User: The target is large ribosomal subunit protein uL22: MIQKNKNFATAKAKSIRVSPRKLNLVASFIRNMKVSEALVQLTFSPKRIAKIVKDCLQSAIANAENNLGLDIDRLIITKATVGKSVVMKRIMPRAKGRATRINKFFSNLYITVTEKEDN

The starting nanobody, numbered sequentially along its chain, is: EVQLVESGGGVVQPGGSLRLSCAASGFTFSEADMYWYRQAAGIERELIAAILKSGRINYVDSVKGRFTISRDNSENTMYLQMNSLRAEDTGLYYCARVRFVMGRGRLTPEVVSWGQGTLVTVSS

This is the structural model for those sequences.
């Protein structure tokens, strides 16, 4: 396979300590944006997970530029998907001899940036 | 040559309003992402608002709900309407044109043009 025919790059962030629903709110918001616009949106976002999404997006951009030589000014976020990774089930001791089951959600984030023609 | 000229600053009492303007020339304004920064004494310039060529608008939390950024591409001018002004809003306000550049494996904003700034003083 000739690498120069590839016009997209991906990155993933695994084992993010956040629910898939919360992570997907941010991921869906940046879908189909130019990468520069998405970086602005993530920088202004007050959500703590916006930095994690921003770092994953930066990795995808770096892969596109460094590995494939794609034009950064043409990169669009064509995929931003969230997967459920691990649910850690924990027992927390409580008063009266009871224990509480606590679910700790982990999520995976996948970002694809694609070089699009200027039209 | 690129020029950005801010105007509209002045002295105002707390709770008052001002409208800043940034007149731009020397580049295709409609294709530029434009930003407002402010600088209080002894502090680095801080980004406060952005209006992208796409029309998307962003504010930092400290000004959200009080400031309104806008642009008029036919007049090559960006505006900042500032309402409910507070003493902590005092400072020098700059418009900026920003370009994203790749460096050290990251795509980062770099200001390619600054205005001279317009002074806003909020005092009781």
């Amino acid at each position: 396979m000739i690498q120069k025919n590839k016009n997209f790059a991906t990155a993933k962030a695994k084992s993010i300590r956040v629910s898939p629903r919360k992570l997907n709110l941010v991921a869906s918001f940046i879908r189909n944006m130019k990468v520069s616009e998405a970086l602005v949106q993530l920088t202004f976002s007050p959500k703590r997970i916006a930095k994690i999404v921003k770092d994953c997006l930066q990795s995808a951009i770096a892969n596109a530029e460094n590995n494939l030589g794609l034009d950064i000014d043409r990169l669009i976020i064509t995929k931003a998907t969230v997967g459920k990774s691990v649910v850690m089930k924990r027992i927390m001791p409580r008063a009266k001899g009871r224990a509480t089951r606590i679910n700790k959600f982990f999520s995976n984030l996948y970002i694809t940036v694609t070089e699009k023609e200027d039209n | 040559e690129v020029q950005l000229v801010e105007s509209g600053g002045g002295v105002v009492q707390p709770g008052g309003s001002l409208r800043l303007s940034c007149a731009a020339s020397g580049f295709t304004f409609s294709e530029a992402d434009m930003y407002w920064y402010r600088q209080a004494a002894g502090i680095e310039r801080e980004l406060i608002a952005a209006i992208l060529k796409s029309g998307r608008i962003n504010y930092v939390d400290s000004v959200k709900g009080r400031f309104t950024i806008s642009r008029d591409n036919s007049e090559n001018t960006m505006y900042l309407q500032m309402n409910s002004l507070r003493a902590e809003d005092t400072g020098l306000y700059y418009c900026a044109r920003v370009r994203f550049v790749m460096g050290r494996g990251r795509l980062t904003p770099e200001v390619v043009s600054w205005g001279q700034g317009t002074l806003v003083t909020v005092s009781s």

Expert: Every structure and outcome here comes from computed predictions rather than measurements.

User: Is mutating the binder's serine 54 to arginine and methionine 102 to asparagine predicted to strengthen or weaken binding?

Expert: Ser54, in CDR2, hydrogen-bonds to target Glu37, while Met102, in CDR3, rests against target Ile61, Ala62, Glu65 and Ile72. The pair is predicted to weaken binding greatly. No reliable pose emerges, so lost hydrogen bonding and lost nonpolar packing are only possible causes.

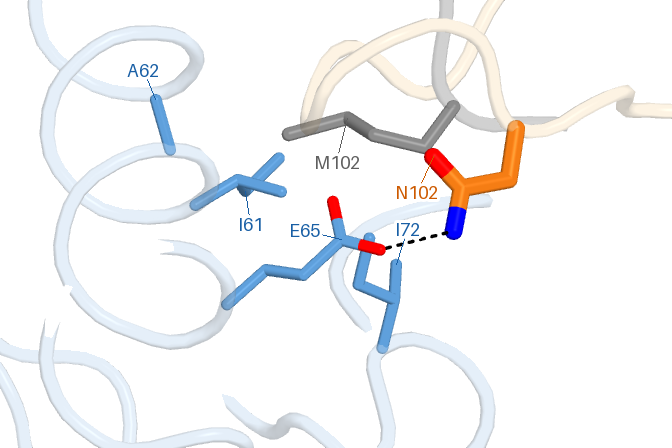
Methionine 102 to asparagine beside target Ile61, Ala62, Glu65 and Ile72, with the old side chain gray, the new orange and target residues blue. Here and below, any dashes link polar atoms that lie close in one sampled model; the text follows the consensus of the predictions, so the two can differ.

User: So if I introduce phenylalanine 100 to leucine, does predicted binding go down?

Expert: Phe100, in CDR3, covers target Ser36, Leu39 and Val40. Yes, predicted binding drops sharply, and the binder cannot be placed with confidence. Leucine is also hydrophobic, so the ring's size or shape probably matters.

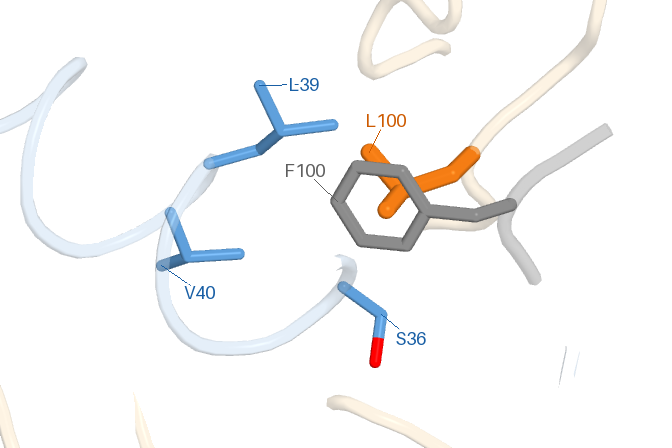
Phenylalanine 100 to leucine near target Ser36, Leu39 and Val40.

User: Is a candidate with tyrosine 35 to glutamine and arginine 56 to asparagine predicted to bind more tightly than the reference, still the starting design?

Expert: Tyr35, in CDR1, grazes target Val40; Arg56, in CDR2, lies against target Met33 and forms a salt bridge with Glu37. No, predicted binding is weaker. Gln35 makes no lasting contact, and Asn56 hydrogen-bonds to target Gln41. That may not repay the lost salt bridge, though either mutation could be responsible.

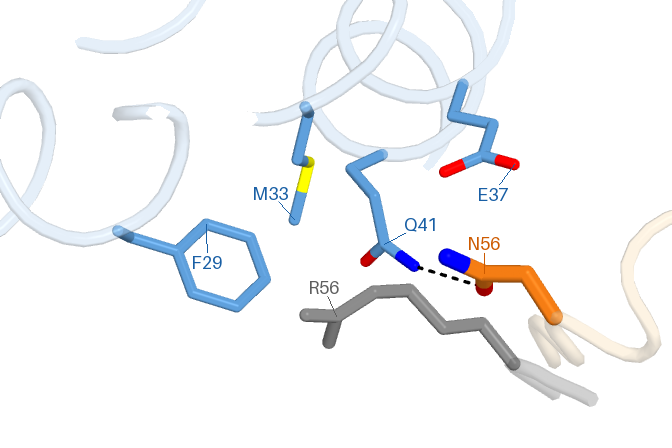
Arginine 56 to asparagine among target Phe29, Met33, Glu37 and Gln41.

User: Would asparagine 58 to glycine hurt the binder's modelled grip?

Expert: Asn58, in CDR2, hydrogen-bonds to target Gln41 and leans on Phe44. No, the mutation is predicted to improve the grip. Gly58 only brushes those residues, but the backbone of binder Ile57 now hydrogen-bonds to target Gln41, perhaps because removing the side chain lets the strand approach. This becomes the reference.

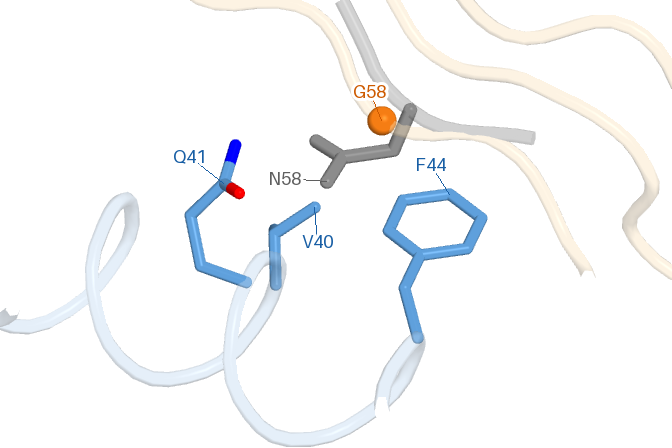
Asparagine 58 to glycine beside target Val40, Gln41 and Phe44.

User: Is phenylalanine 100 to arginine predicted to strengthen or weaken binding?

Expert: The ring sits on target Ser36, Leu39 and Val40. Replacing it is predicted to weaken binding severely. Arg100 keeps Ser36 and Leu39 but loses Val40, and its charge probably suits this largely nonpolar patch poorly.

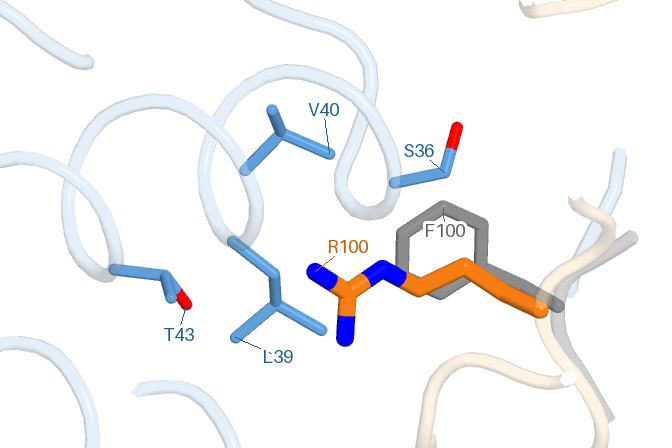
Phenylalanine 100 to arginine near target Ser36, Leu39, Val40 and Thr43.

User: If I introduce glycine 58 to tyrosine and leucine 107 to glutamate, does computed binding go down?

Expert: Gly58 skims target Gln41 and Phe44. Leu107, in CDR3, nestles against target Leu39, Ile61 and Ile72, with a backbone hydrogen bond to target Gln58. Yes, predicted binding falls steeply, with no dependable pose. Tyrosine may crowd the interface, and glutamate would bring charge into a hydrophobic patch, but their effects cannot be separated.

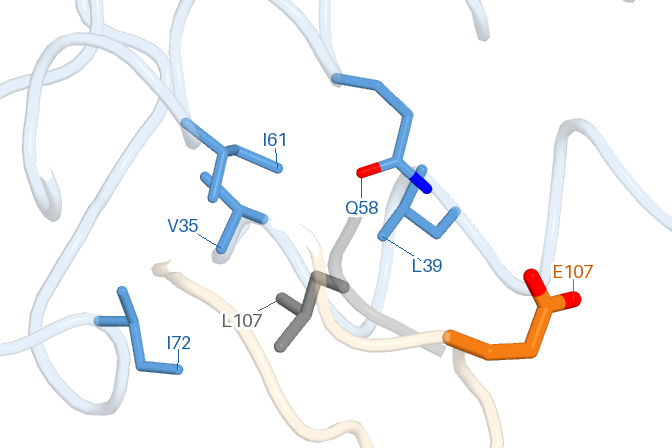
Leucine 107 to glutamate, overlaid on the earlier design's pose, with target Leu39, Gln58, Ile61 and Ile72.

User: With aspartate 33 to asparagine and methionine 102 to proline, is the candidate expected to bind more tightly than the reference?

Expert: Asp33, in CDR1, has no consistent target contact; Met102 meets target Ile61, Ala62, Glu65 and Ile72. No, computed binding is far weaker. Proline might distort CDR3, but without a trustworthy pose, contacts cannot settle the cause.

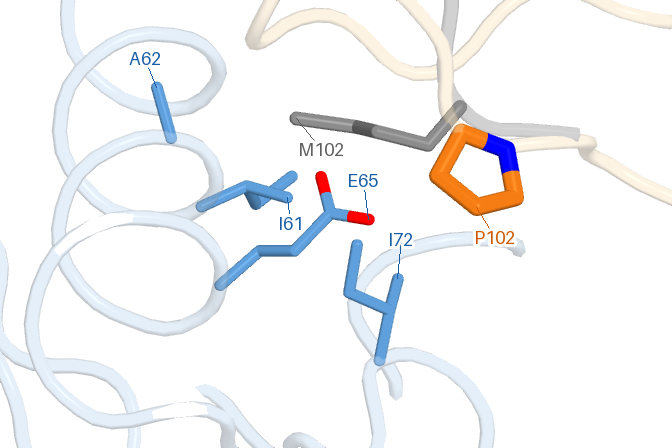
Methionine 102 to proline beside target Ile61, Ala62, Glu65 and Ile72.

User: Would tyrosine 59 to threonine hurt the predicted grip?

Expert: Tyr59, in CDR2, only grazes target Phe44. No, binding is expected to hold steady. Thr59 touches it just as lightly, suggesting this side chain contributes little. The reference keeps tyrosine.

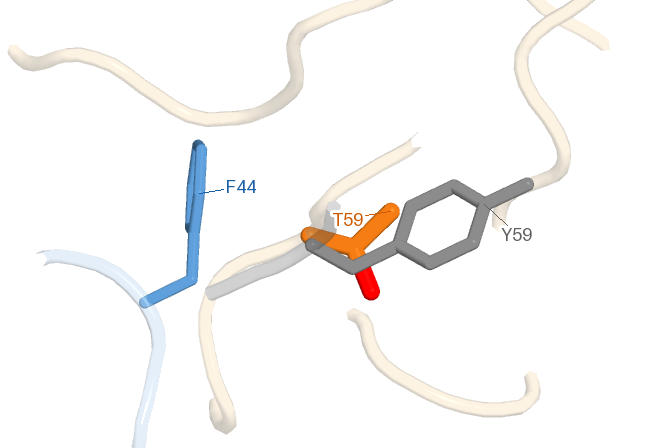
Tyrosine 59 to threonine near target Phe44.

User: Are phenylalanine 100 to isoleucine and methionine 102 to phenylalanine together predicted to strengthen or weaken binding?

Expert: Phe100 covers target Ser36, Leu39 and Val40, and Met102 covers target Ile61, Ala62, Glu65 and Ile72. The prediction is weaker binding. Phe102 retains methionine's partners, whereas Ile100 keeps only Ser36, making lost packing at 100 a plausible but unproven cause.

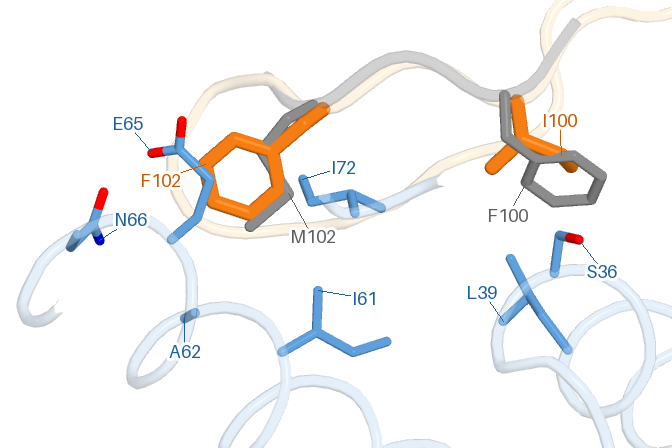
Phenylalanine 100 to isoleucine and methionine 102 to phenylalanine, with target Ser36, Leu39, Ile61, Glu65 and Ile72.

User: So if I pair tyrosine 59 to isoleucine with methionine 102 to phenylalanine, does modelled binding go down?

Expert: Tyr59 brushes target Phe44, and Met102 lies on target Ile61, Ala62, Glu65 and Ile72. No, predicted binding goes up. Both new residues keep the same partners, so the contacts do not explain the gain. A rigid ring may fill the patch better than methionine, but neither mutation is tested alone. Both enter the reference.

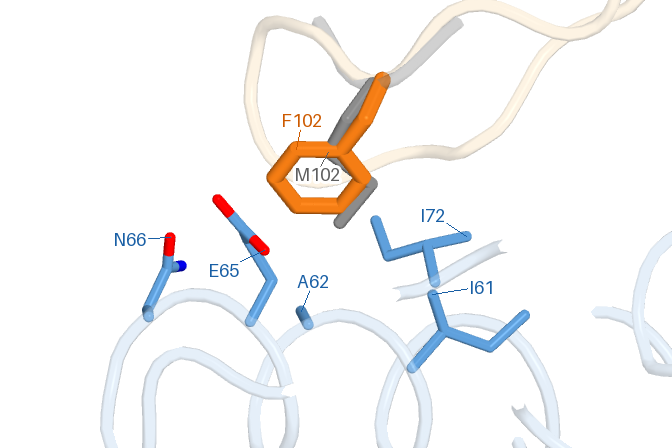
Methionine 102 to phenylalanine among target Ile61, Ala62, Glu65, Asn66 and Ile72.

User: Is phenylalanine 102 to asparagine predicted to give tighter binding than this reference?

Expert: Phe102 spans target Ile61, Ala62, Glu65 and Ile72. No, modelled binding is weaker. Asn102 keeps Ile72 and hydrogen-bonds to Glu65. Binder Gly105 gains backbone hydrogen bonds to target Ala62 and Glu65, while binder Arg106 loses its salt bridge to target Asp55. The new bonds apparently cannot offset the lost packing and charge pairing.

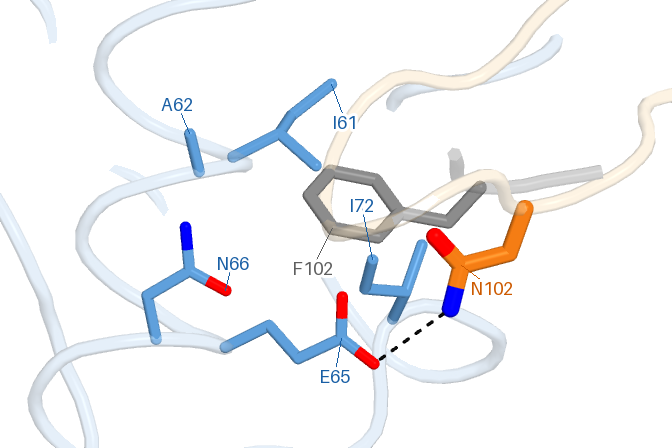
Phenylalanine 102 to asparagine among target Ile61, Ala62, Glu65, Asn66 and Ile72.

User: Would leucine 52 to phenylalanine hurt the binder's modelled hold?

Expert: Leu52, in CDR2, presses against target Glu37 and Val40. No, the mutation is predicted to improve the hold. Phe52 also reaches target Gln41. Binder Asp33 gains a salt bridge to target Lys34 and binder Tyr35 settles onto target Val40, although binder Phe100 leaves target Leu39. The larger ring probably seats the binder more fully on this helix. This is the new reference.

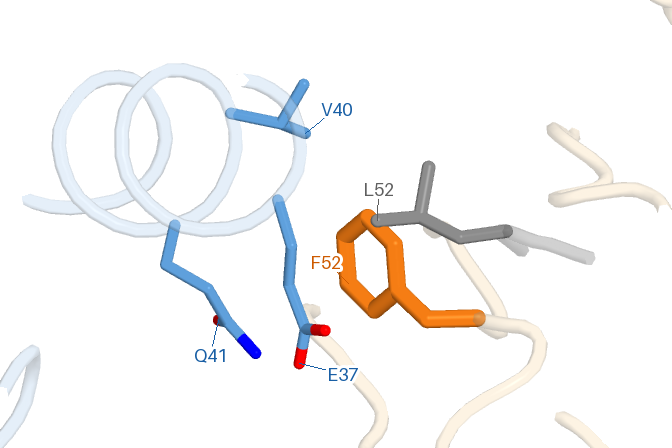
Leucine 52 to phenylalanine beside target Glu37, Val40 and Gln41.

User: Is combining phenylalanine 102 to isoleucine with leucine 107 to isoleucine predicted to strengthen or weaken binding?

Expert: Phe102 now contacts target Ile61, Ala62, Glu65, Asn66 and Ile72; Leu107 contacts target Leu39, Gln58, Ile61 and Ile72. The combination is predicted to weaken binding. Ile107 preserves leucine's contacts, but Ile102 reaches only Glu65 and Ile72. Reduced coverage may explain it, though an effect at 107 remains possible.

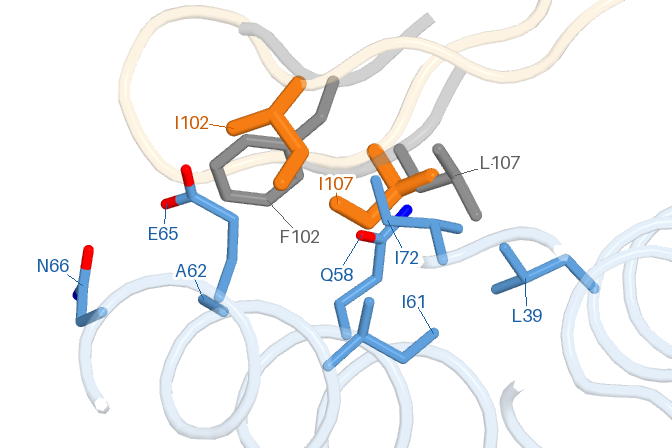
Phenylalanine 102 to isoleucine and leucine 107 to isoleucine, with target Leu39, Gln58, Ile61, Glu65 and Ile72.

User: If I introduce phenylalanine 52 to asparagine and glycine 58 to isoleucine, does computed binding go down?

Expert: Phe52 lies across target Glu37, Val40 and Gln41, while Gly58 skims target Gln41 and Phe44. Yes, predicted binding drops heavily. Asn52 hardly reaches Glu37, and Ile58 presses on Val40 and Gln41. Binder Asp33, Tyr35 and Ala50 lose their respective holds on target Lys34, Val40 and Phe44, suggesting that the mutations together unseat this face.

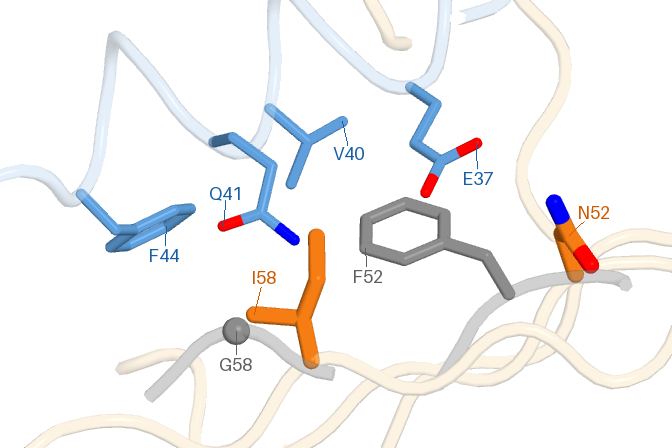
Phenylalanine 52 to asparagine and glycine 58 to isoleucine, with target Glu37, Val40, Gln41 and Phe44.

User: Would phenylalanine 100 to aspartate hurt the predicted grip?

Expert: Phe100 rests on target Ser36 and Val40. Yes, the mutation is expected to weaken binding greatly. The pose shifts: Asp100 merely grazes target Asp73, and binder Phe102 trades target Ala62, Glu65 and Asn66 for Ser36. A short, charged side chain probably cannot anchor CDR3 as the ring does.

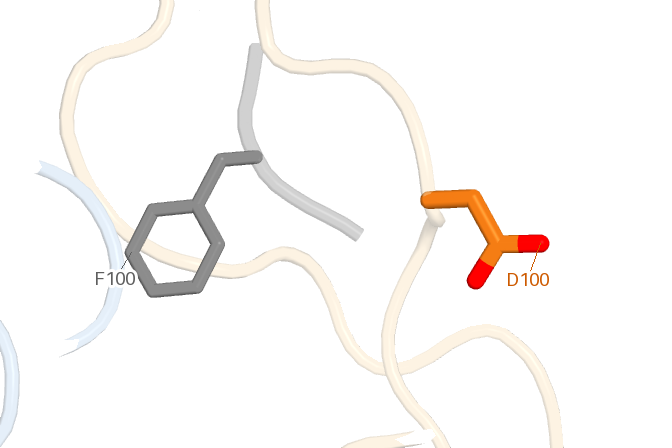
Phenylalanine 100 to aspartate, with the old binder overlaid on the new pose and no target residue near enough to draw.

User: Is phenylalanine 52 to asparagine alone expected to give tighter binding than the reference?

Expert: Phe52 covers target Glu37, Val40 and Gln41. No, predicted binding is weaker. Asn52 hydrogen-bonds to Glu37, but binder Ser54 loses its own bond there, and binder Asp33 and Tyr35 release target Lys34 and Val40. The ring seems to support its neighbors' contacts. The loss is milder than with Ile58 alongside, suggesting that bulk at binder position 58 adds harm.

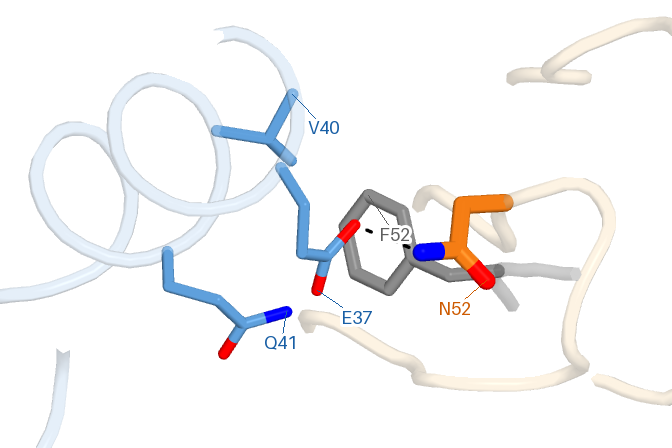
Phenylalanine 52 to asparagine beside target Glu37, Val40 and Gln41.

User: Which candidate is best overall?

Expert: The one carrying leucine 52 to phenylalanine, asparagine 58 to glycine, tyrosine 59 to isoleucine and methionine 102 to phenylalanine. It is predicted to bind far better than the start, with a confidently modelled interface.

Its sequence is: EVQLVESGGGVVQPGGSLRLSCAASGFTFSEADMYWYRQAAGIERELIAAIFKSGRIGIVDSVKGRFTISRDNSENTMYLQMNSLRAEDTGLYYCARVRFVFGRGRLTPEVVSWGQGTLVTVSS

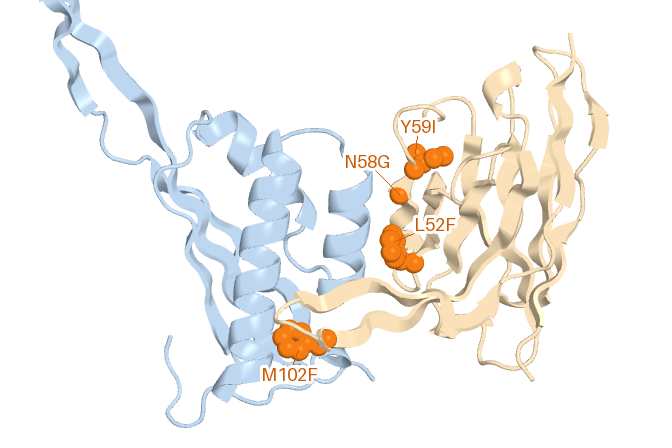
The final complex, with the target pale blue, the binder pale orange and side chains differing from the start as orange spheres.

User: What does this target want from a binder?

Expert: The predictions favor broad hydrophobic side chains against its helices: binder Phe52 over target Glu37, Val40 and Gln41; Phe100 over target Ser36 and Val40; and Phe102 and Leu107 around target Ile61 and Ile72. Binder Leu47, Ala50 and Val60 meet target Phe44.

Around that packing, the favored design pairs binder Asp33 with target Lys34, and binder Ser54 and Arg56 with target Glu37. Glycine suits binder position 58, apparently letting the neighboring backbone bond to target Gln41, while position 59 seems tolerant.

The predictions argue against replacing Phe100, even with leucine, and against small polar residues at 52 or 102, even when they add hydrogen bonds. On the less certain evidence of paired mutations, they also disfavor bulk at 58, proline at 102 and negative charge at 107.